User: How does this starting design sit on its target, a putative acetyltransferase from Oceanicaulis?

Target: MPETTLTRLEPDQFDAVNAMILRSKAFWGYDADMMAKMETVLRLDPAAAAEGRAIAAWQAGAPMGLAQISAPYEAEGGFAVMLDLLFIAPEAIGSGLGKQLYDWALDQARMADAVSLHILSDPNARGFYTAMGASFVEDRPSKLIPDRVLPWLEHRLT

Starting binder: MIKNDILLSVYTIDKKGKSTLEKFKLKGVTLKEAEKKEKEHKDYYVSKGYEFYSSLKIKGEIEN

Computed backbone of the complex, before any changes:
Amino acid sequence: MPETTLTRLEPDQFDAVNAMILRSKAFWGYDADMMAKMETVLRLDPAAAAEGRAIAAWQAGAPMGLAQISAPYEAEGGFAVMLDLLFIAPEAIGSGLGKQLYDWALDQARMADAVSLHILSDPNARGFYTAMGASFVEDRPSKLIPDRVLPWLEHRLT
Amino acid sequence: MIKNDILLSVYTIDKKGKSTLEKFKLKGVTLKEAEKKEKEHKDYYVSKGYEFYSSLKIKGEIEN
Repeated sequence: MPETTLTRLEPDQFDAVNAMILRSKAFWGYDADMMAKMETVLRLDPAAAAEGRAIAAWQAGAPMGLAQISAPYEAEGGFAVMLDLLFIAPEAIGSGLGKQLYDWALDQARMADAVSLHILSDPNARGFYTAMGASFVEDRPSKLIPDRVLPWLEHRLT
Repeated sequence: MIKNDILLSVYTIDKKGKSTLEKFKLKGVTLKEAEKKEKEHKDYYVSKGYEFYSSLKIKGEIEN
């Protein structure tokens, strides 16, 4: 099997990565109306890529995963970093890639002197994040989809 | 229709390879209004022969 490589993103890779994000999200079985709304906002942020706040995983030239973090922001007790995006291709589920990307996000947050990593989780992904060491804080209403509730999670770094 | 503050990030590369990153805070807009604004920026830059990349983020949902 080709080895997986992790790299920063170049602009000519954005479209392929964004297509992978949508494939990953669709794996949960959301209907077409829900997916159309999510597609509008579930895209790699070019600013994050340009500033080194995004990393993609590749296998044989195909995108297998993406993680993106926010710039640091003030929160209770110090700075926090948001895990904006964490997606793996459906064919890479169970491969350990999710942990690799999550650990990258933690390392980046630590290098930014953050005291916590914040996550607004898809309900289907909550179990993964708690297994990685994040704690449930509260449910928050979605600002995108009426009547949808999303777990707000925190991974304390200190 | 749900209205949010939405950040539009626009990343362009001109014909000489020079990149520019712009951020636009769209206050109190629907997703369709934000998509229209995004398309206006895309059409302008693509008409000039630039590469165009963008994203929309709902404030407080993804970015703080």

Expert: All structures and binding effects here are computed, not measured. This 64-residue minibinder has three strands and a helix. Its Tyr11, Ile13 and Tyr53 gather around target Pro11, while its helix rests on target Thr40. On the third strand, Lys57 pairs with target Asp84, and Ile58 lies against target Val41, Lys143 and Leu144. The tail then runs past target Lys143 and Asp84.

User: Is changing binder Gly60 to Ile favourable?

Expert: No, it is predicted to be unfavourable, and no reliable pose emerges. This tail glycine has no steady target contact, so it may supply a bend that branched isoleucine resists.

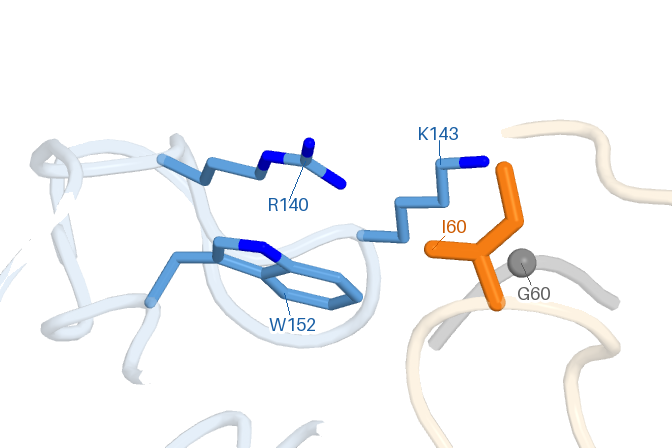
Gly60 to Ile near target Arg140, Lys143 and Trp152, with old side chains gray, new ones orange and target residues blue. Dashes in these pictures mark polar contacts in a single prediction; the text follows the consensus of the predictions, so the two can differ.

User: Does Lys59 to Phe make the binder stick better?

Expert: No, predicted binding stays roughly where it was. Both tail residues hydrogen-bond to target Lys143 through their own backbone, which may explain the tolerance. Lys59 stays.

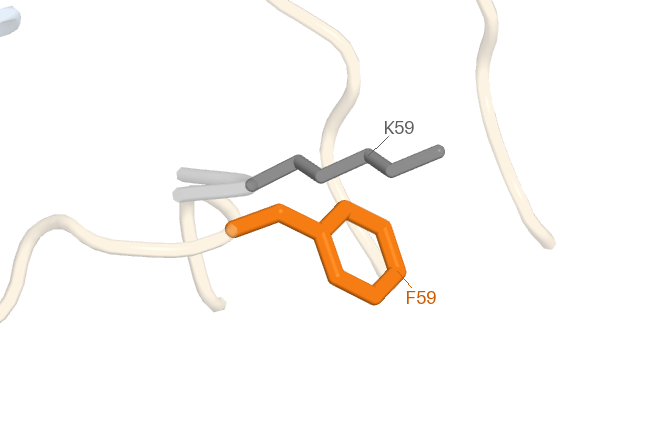
Lys59 to Phe, with no target residue close enough to draw.

User: Relative to the parent sequence, would Ile62 to Ser raise or lower binding?

Expert: Raise it, the predictions say. Isoleucine presses on target Asp84, whereas serine only grazes that area. Binder Ser54 and Glu63 gain backbone hydrogen bonds to target Arg43 and Lys25, respectively. Removing greasy bulk beside an acid probably lets the tail settle. Ser62 joins the parent sequence.

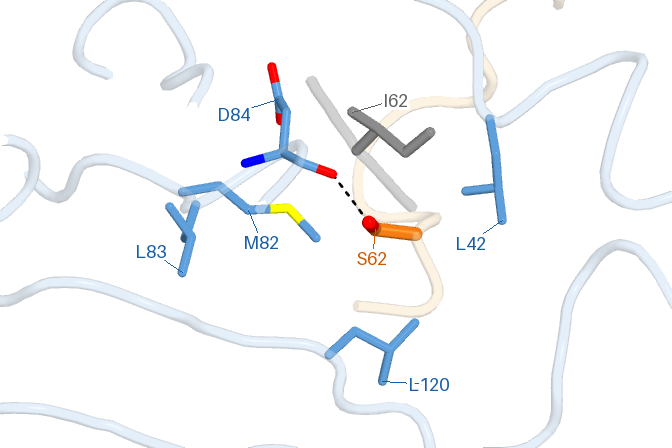
Ile62 to Ser near target Leu42, Met82, Leu83, Asp84 and Leu120, with the old binder overlaid on the new pose.

User: Verdict on Ile13 to Val with Leu56 to Tyr?

Expert: Strongly detrimental, as modelled. On the first strand, the shorter valine loses target Pro11. On the third, tyrosine leans on target Thr40, which leucine only brushed, while binder Glu35 loses its packing there. Lost contact or crowding could be responsible.

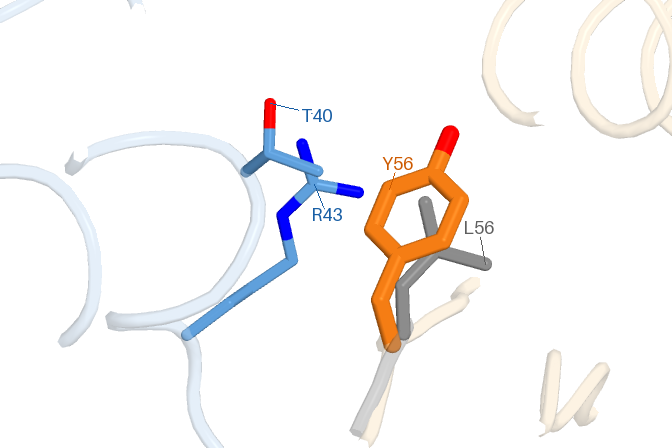
Leu56 to Tyr near target Thr40 and Arg43.

User: Tell me whether Ser9 to Arg affects binding.

Expert: It seems to: predicted binding weakens. On the first strand, arginine turns a faint contact with target Asp45 into a salt bridge, but binder Ser55 loses its hydrogen bond to that acid. The new pairing may not repay what it displaces.

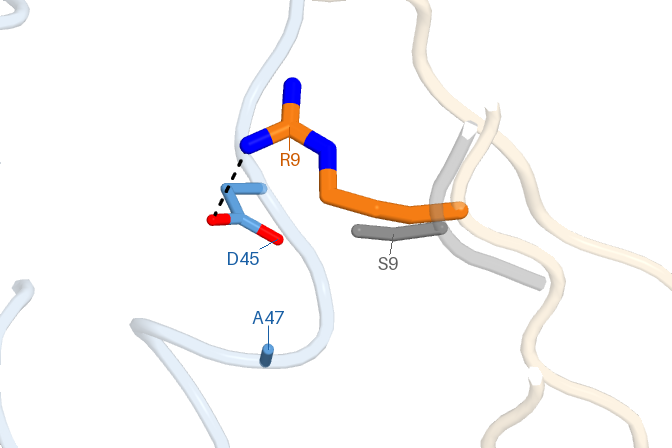
Ser9 to Arg near target Asp45 and Ala47.

User: Say what Glu61 to Asp with Glu63 to Asp does to the interaction.

Expert: It tightens the modelled interaction. Asp61 gives up target Ser142 but keeps its hydrogen bond to the target's Lys143 backbone. Asp63 packs less widely yet retains salt bridges to target Lys25 and Arg148, and binder Ile58 gains packing on target Leu144. Shorter acids may fit the tail more snugly. Both changes carry forward.

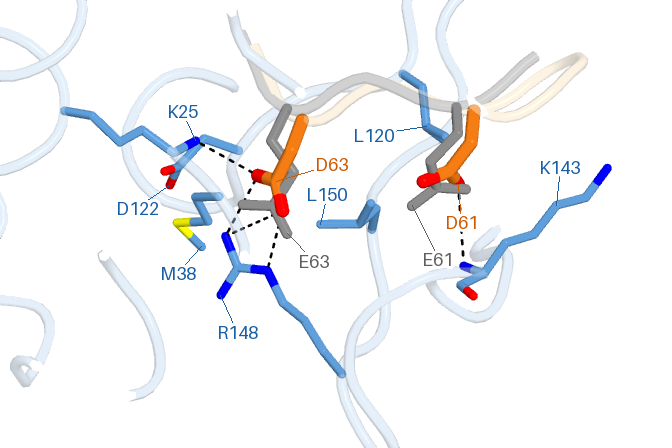
Glu61 and Glu63 to Asp near target Lys25, Lys143 and Arg148.

User: Is Ile58 to His favourable?

Expert: No, it is predicted to be highly unfavourable, with no dependable pose. Isoleucine nestles against target Val41, Lys143 and Leu144, a largely greasy patch that probably suits a polar ring poorly.

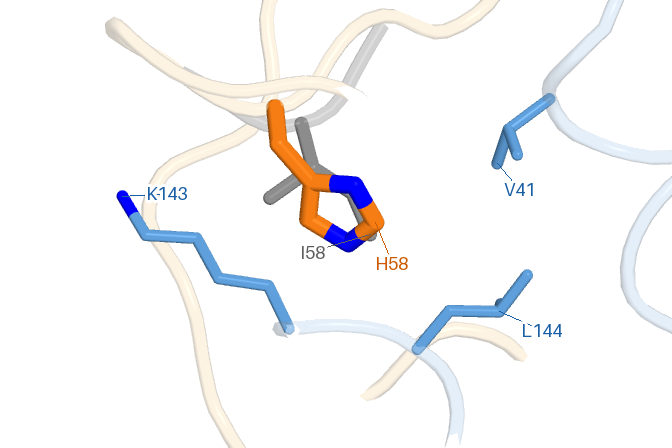
Ile58 to His near target Val41, Lys143 and Leu144.

User: Does Tyr11 to Leu with Lys59 to Glu make the binder stick better?

Expert: Yes, predicted binding improves. Leucine keeps tyrosine's contacts with target Pro11 and Pro46 and adds target Phe14. Glu59 preserves the backbone bond to target Lys143. Better nonpolar fit or an acid near that lysine could help, but the effects are not separated. Both enter the parent sequence.

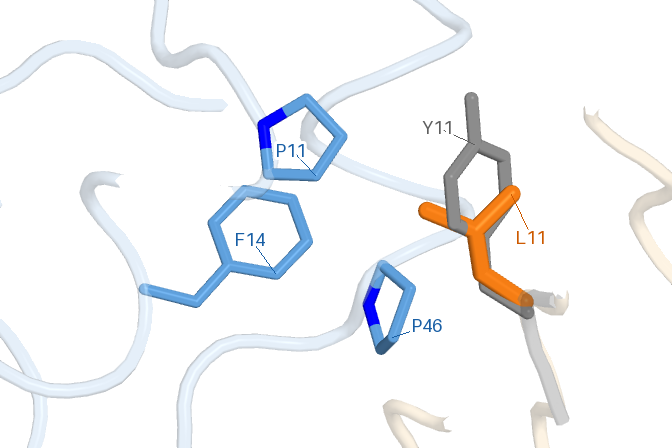
Tyr11 to Leu near target Pro11, Phe14 and Pro46.

User: Would Leu31 to Tyr with Glu59 to Asp raise or lower binding?

Expert: Lower it sharply, by prediction. Asp59 keeps the backbone bond. On the helix, Tyr31 retains packing on target Thr40, bonds to its backbone and reaches target Leu144. However, binder Ile58 loses target Val41 and binder Glu35 loses target Thr40, so the ring may wedge its neighbours away.

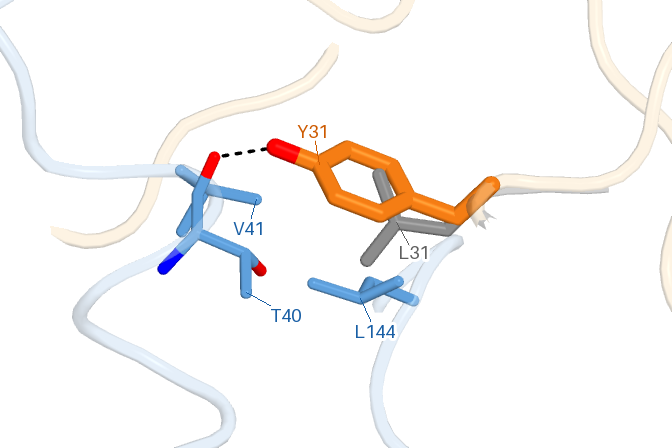
Leu31 to Tyr near target Thr40, Val41 and Leu144.

User: Verdict on Lys57 to Glu with Ile58 to Val?

Expert: Severely detrimental in the prediction, leaving no trustworthy pose. Glutamate would replace a salt bridge to target Asp84 with repulsion, and valine offers less bulk to target Val41 and Leu144. Either could be responsible.

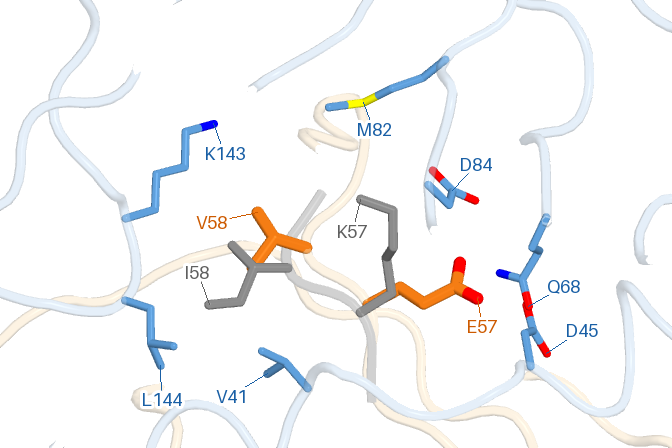
Lys57 to Glu and Ile58 to Val, overlaid on the parent pose near target Val41, Asp84 and Leu144.

User: Tell me whether Asp63 to Trp with Asn64 to Tyr affects binding.

Expert: It seems to: computed binding weakens greatly. Tryptophan forfeits the salt bridges to target Lys25 and Arg148. Tyrosine rests on target Leu120 and Ser121 but loses Asn64's hydrogen bonds to target Leu83, Asp84, Leu120, Asp122 and Tyr129. Aromatic bulk appears a poor substitute for this polar network.

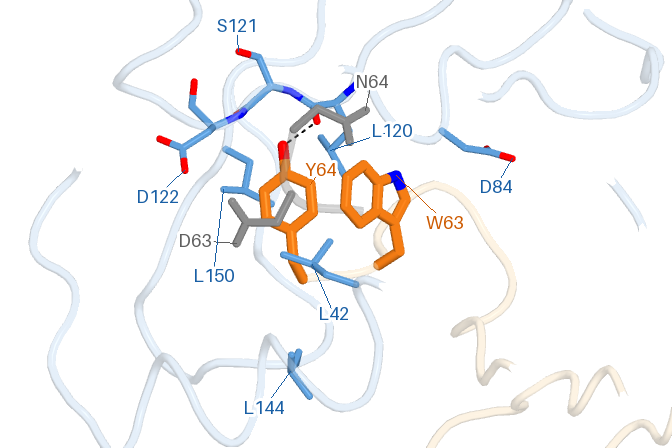
Asp63 to Trp and Asn64 to Tyr near target Leu120, Ser121 and Asp122, with the old binder overlaid on the new pose.

User: Say what Asn4 to Phe with Asp61 to Tyr does to the interaction.

Expert: It greatly loosens the predicted interaction, and the pose becomes uncertain. Both original side chains, from the first strand and the tail, hydrogen-bond to the target's Lys143 backbone. Two large rings probably cannot reproduce that arrangement.

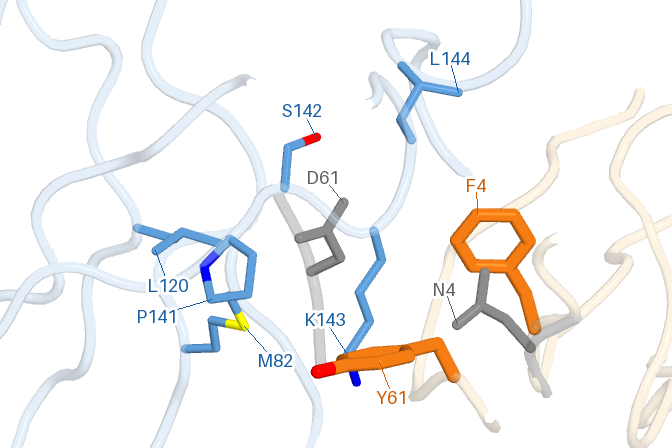
Asn4 to Phe and Asp61 to Tyr, overlaid on the parent pose near target Ser142, Lys143 and Leu144.

User: Is Asp61 to Gly favourable?

Expert: No, it is expected to be very unfavourable, with no convincing pose. Glycine has no side chain to bond with or rest on target Lys143, and it adds flexibility. This lone change suggests Asp61 anchors the tail.

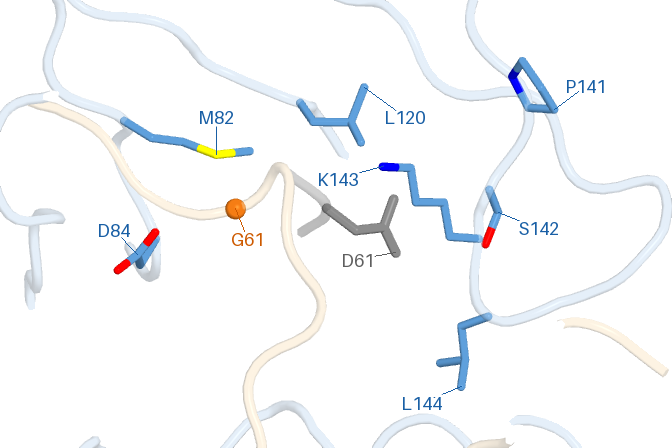
Asp61 to Gly, overlaid on the parent pose near target Ser142, Lys143 and Leu144.

User: Does Ser9 to Met with Leu21 to Tyr make the binder stick better?

Expert: No, modelled binding stays about level. Methionine trades a hydrogen bond to target Asp45 for packing. On the second strand, tyrosine keeps target Pro46 and Ala47 and adds Ala50, while binder Lys23 loses its salt bridge to target Glu51. Gains and losses may cancel, and neither change is kept.

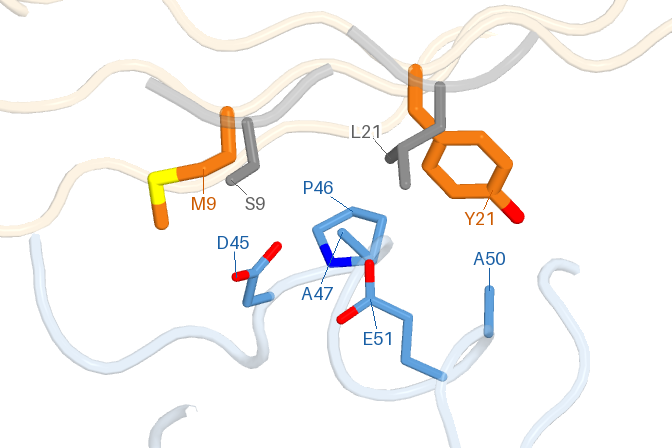
Ser9 to Met and Leu21 to Tyr near target Asp45, Pro46, Ala47 and Ala50.

User: Would Lys37 to Ile with Asp61 to Tyr raise or lower binding?

Expert: Lower it, most likely, according to the predictions. Helix position 37 has no steady target contact either way. Tyr61 lies against target Leu120, Lys143 and Leu144 but lacks aspartate's hydrogen bond, and binder Asn64 loses bonds too. That points toward the tyrosine without isolating it.

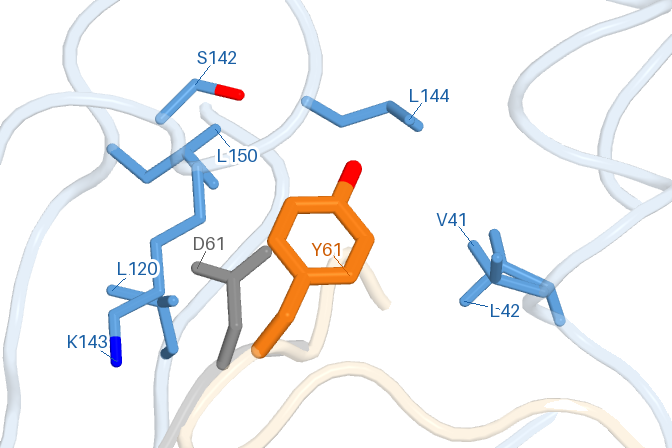
Asp61 to Tyr near target Leu120, Lys143 and Leu144.

User: Verdict on Asp61 to Glu?

Expert: Neutral, as computed, so Asp61 stays. Glutamate keeps the bond to the target's Lys143 backbone and regains target Ser142. Either acid seems adequate, hinting that the earlier paired improvement owed more to Asp63.

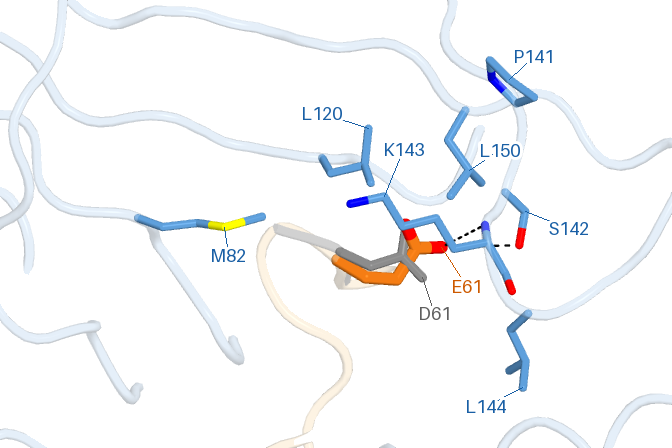
Asp61 to Glu near target Ser142 and Lys143.

User: Tell me whether Leu7 to Met with Leu11 to Ala affects binding.

Expert: It seems to: predicted binding weakens substantially. Neither residue at first-strand position 7 steadily touches the target. Ala11 keeps target Pro46 but loses Pro11 and Phe14, so an underfilled nonpolar patch is the likelier cause.

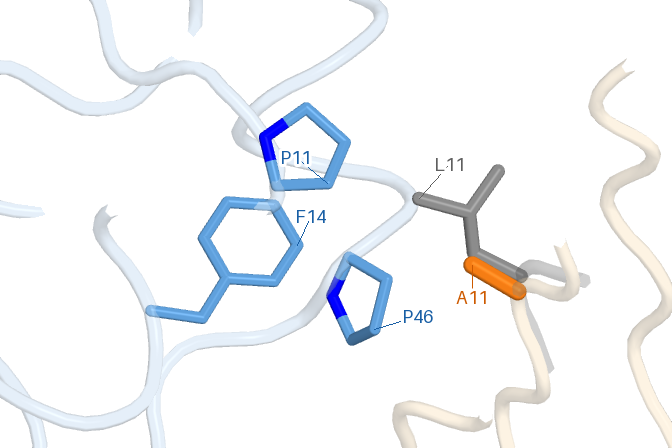
Leu11 to Ala near target Pro11, Phe14 and Pro46.

User: Say what Leu21 to Phe with Glu35 to Pro does to the interaction.

Expert: Nothing notable; the modelled interaction holds. Phenylalanine adds target Ala50 to leucine's contacts, and proline still touches target Thr40 from the helix. Binder Lys23 again loses target Glu51, possibly offsetting the extra packing. The parent sequence stands.

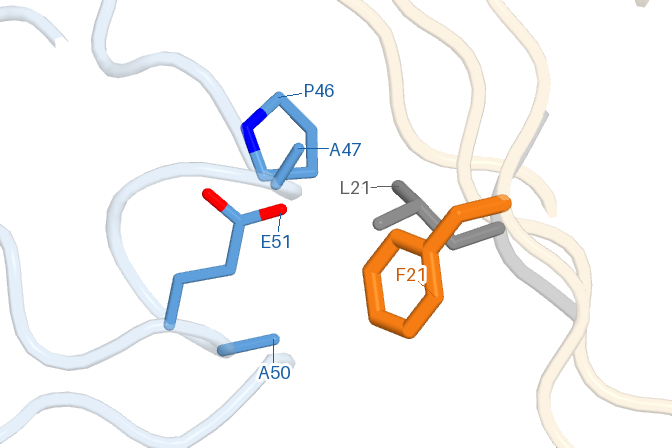
Leu21 to Phe near target Pro46, Ala47, Ala50 and Glu51.

User: Is Glu35 to Arg with Ser55 to Pro favourable?

Expert: No, it is predicted to be strongly unfavourable, without a credible pose. Glu35 rests on target Thr40, while Ser55 skims target Arg43 through Pro46. Proline could distort the third strand, or arginine could repel target Arg43.

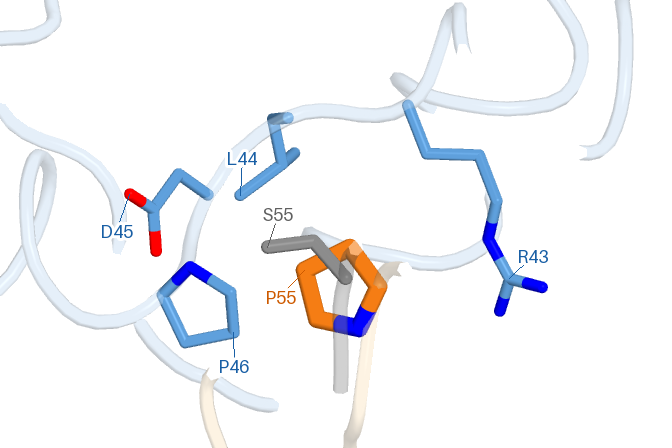
Ser55 to Pro near target Arg43, Leu44, Asp45 and Pro46.

User: Which design is best overall, and what does this target want?

Expert: The best carries Tyr11 to Leu, Lys59 to Glu, Glu61 to Asp, Ile62 to Ser and Glu63 to Asp. Its predicted binding is far better than the start's, with a confidently modelled interface.

Final binder: MIKNDILLSVLTIDKKGKSTLEKFKLKGVTLKEAEKKEKEHKDYYVSKGYEFYSSLKIEGDSDN

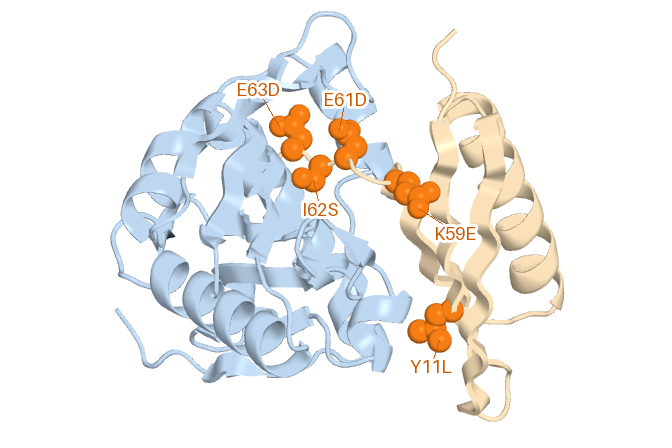
The final complex, with the target pale blue, the binder pale orange and changed side chains as orange spheres.

The predictions favour two nonpolar anchors: binder Leu11, alongside Ile13 and Tyr53, around target Pro11, and binder Ile58 against target Val41 and Leu144. Binder Lys57 supplies a positive partner for target Asp84.

They also favour a compact, polar tail: glycine at 60, an acid at 61 for the target's Lys143 backbone, serine at 62, aspartate at 63 for target Lys25 and Arg148, and asparagine at 64 for its hydrogen bonds. Binder positions 21 and 59 appear more forgiving.

The predictions discourage histidine at binder position 58, arginine at 9, isoleucine at 60 and glycine at 61. On evidence from paired changes, they also discourage shrinking the nonpolar anchors, reversing the charge at 57, proline at 55, and aromatic rings at 4, 31, 56, 61, 63 or 64.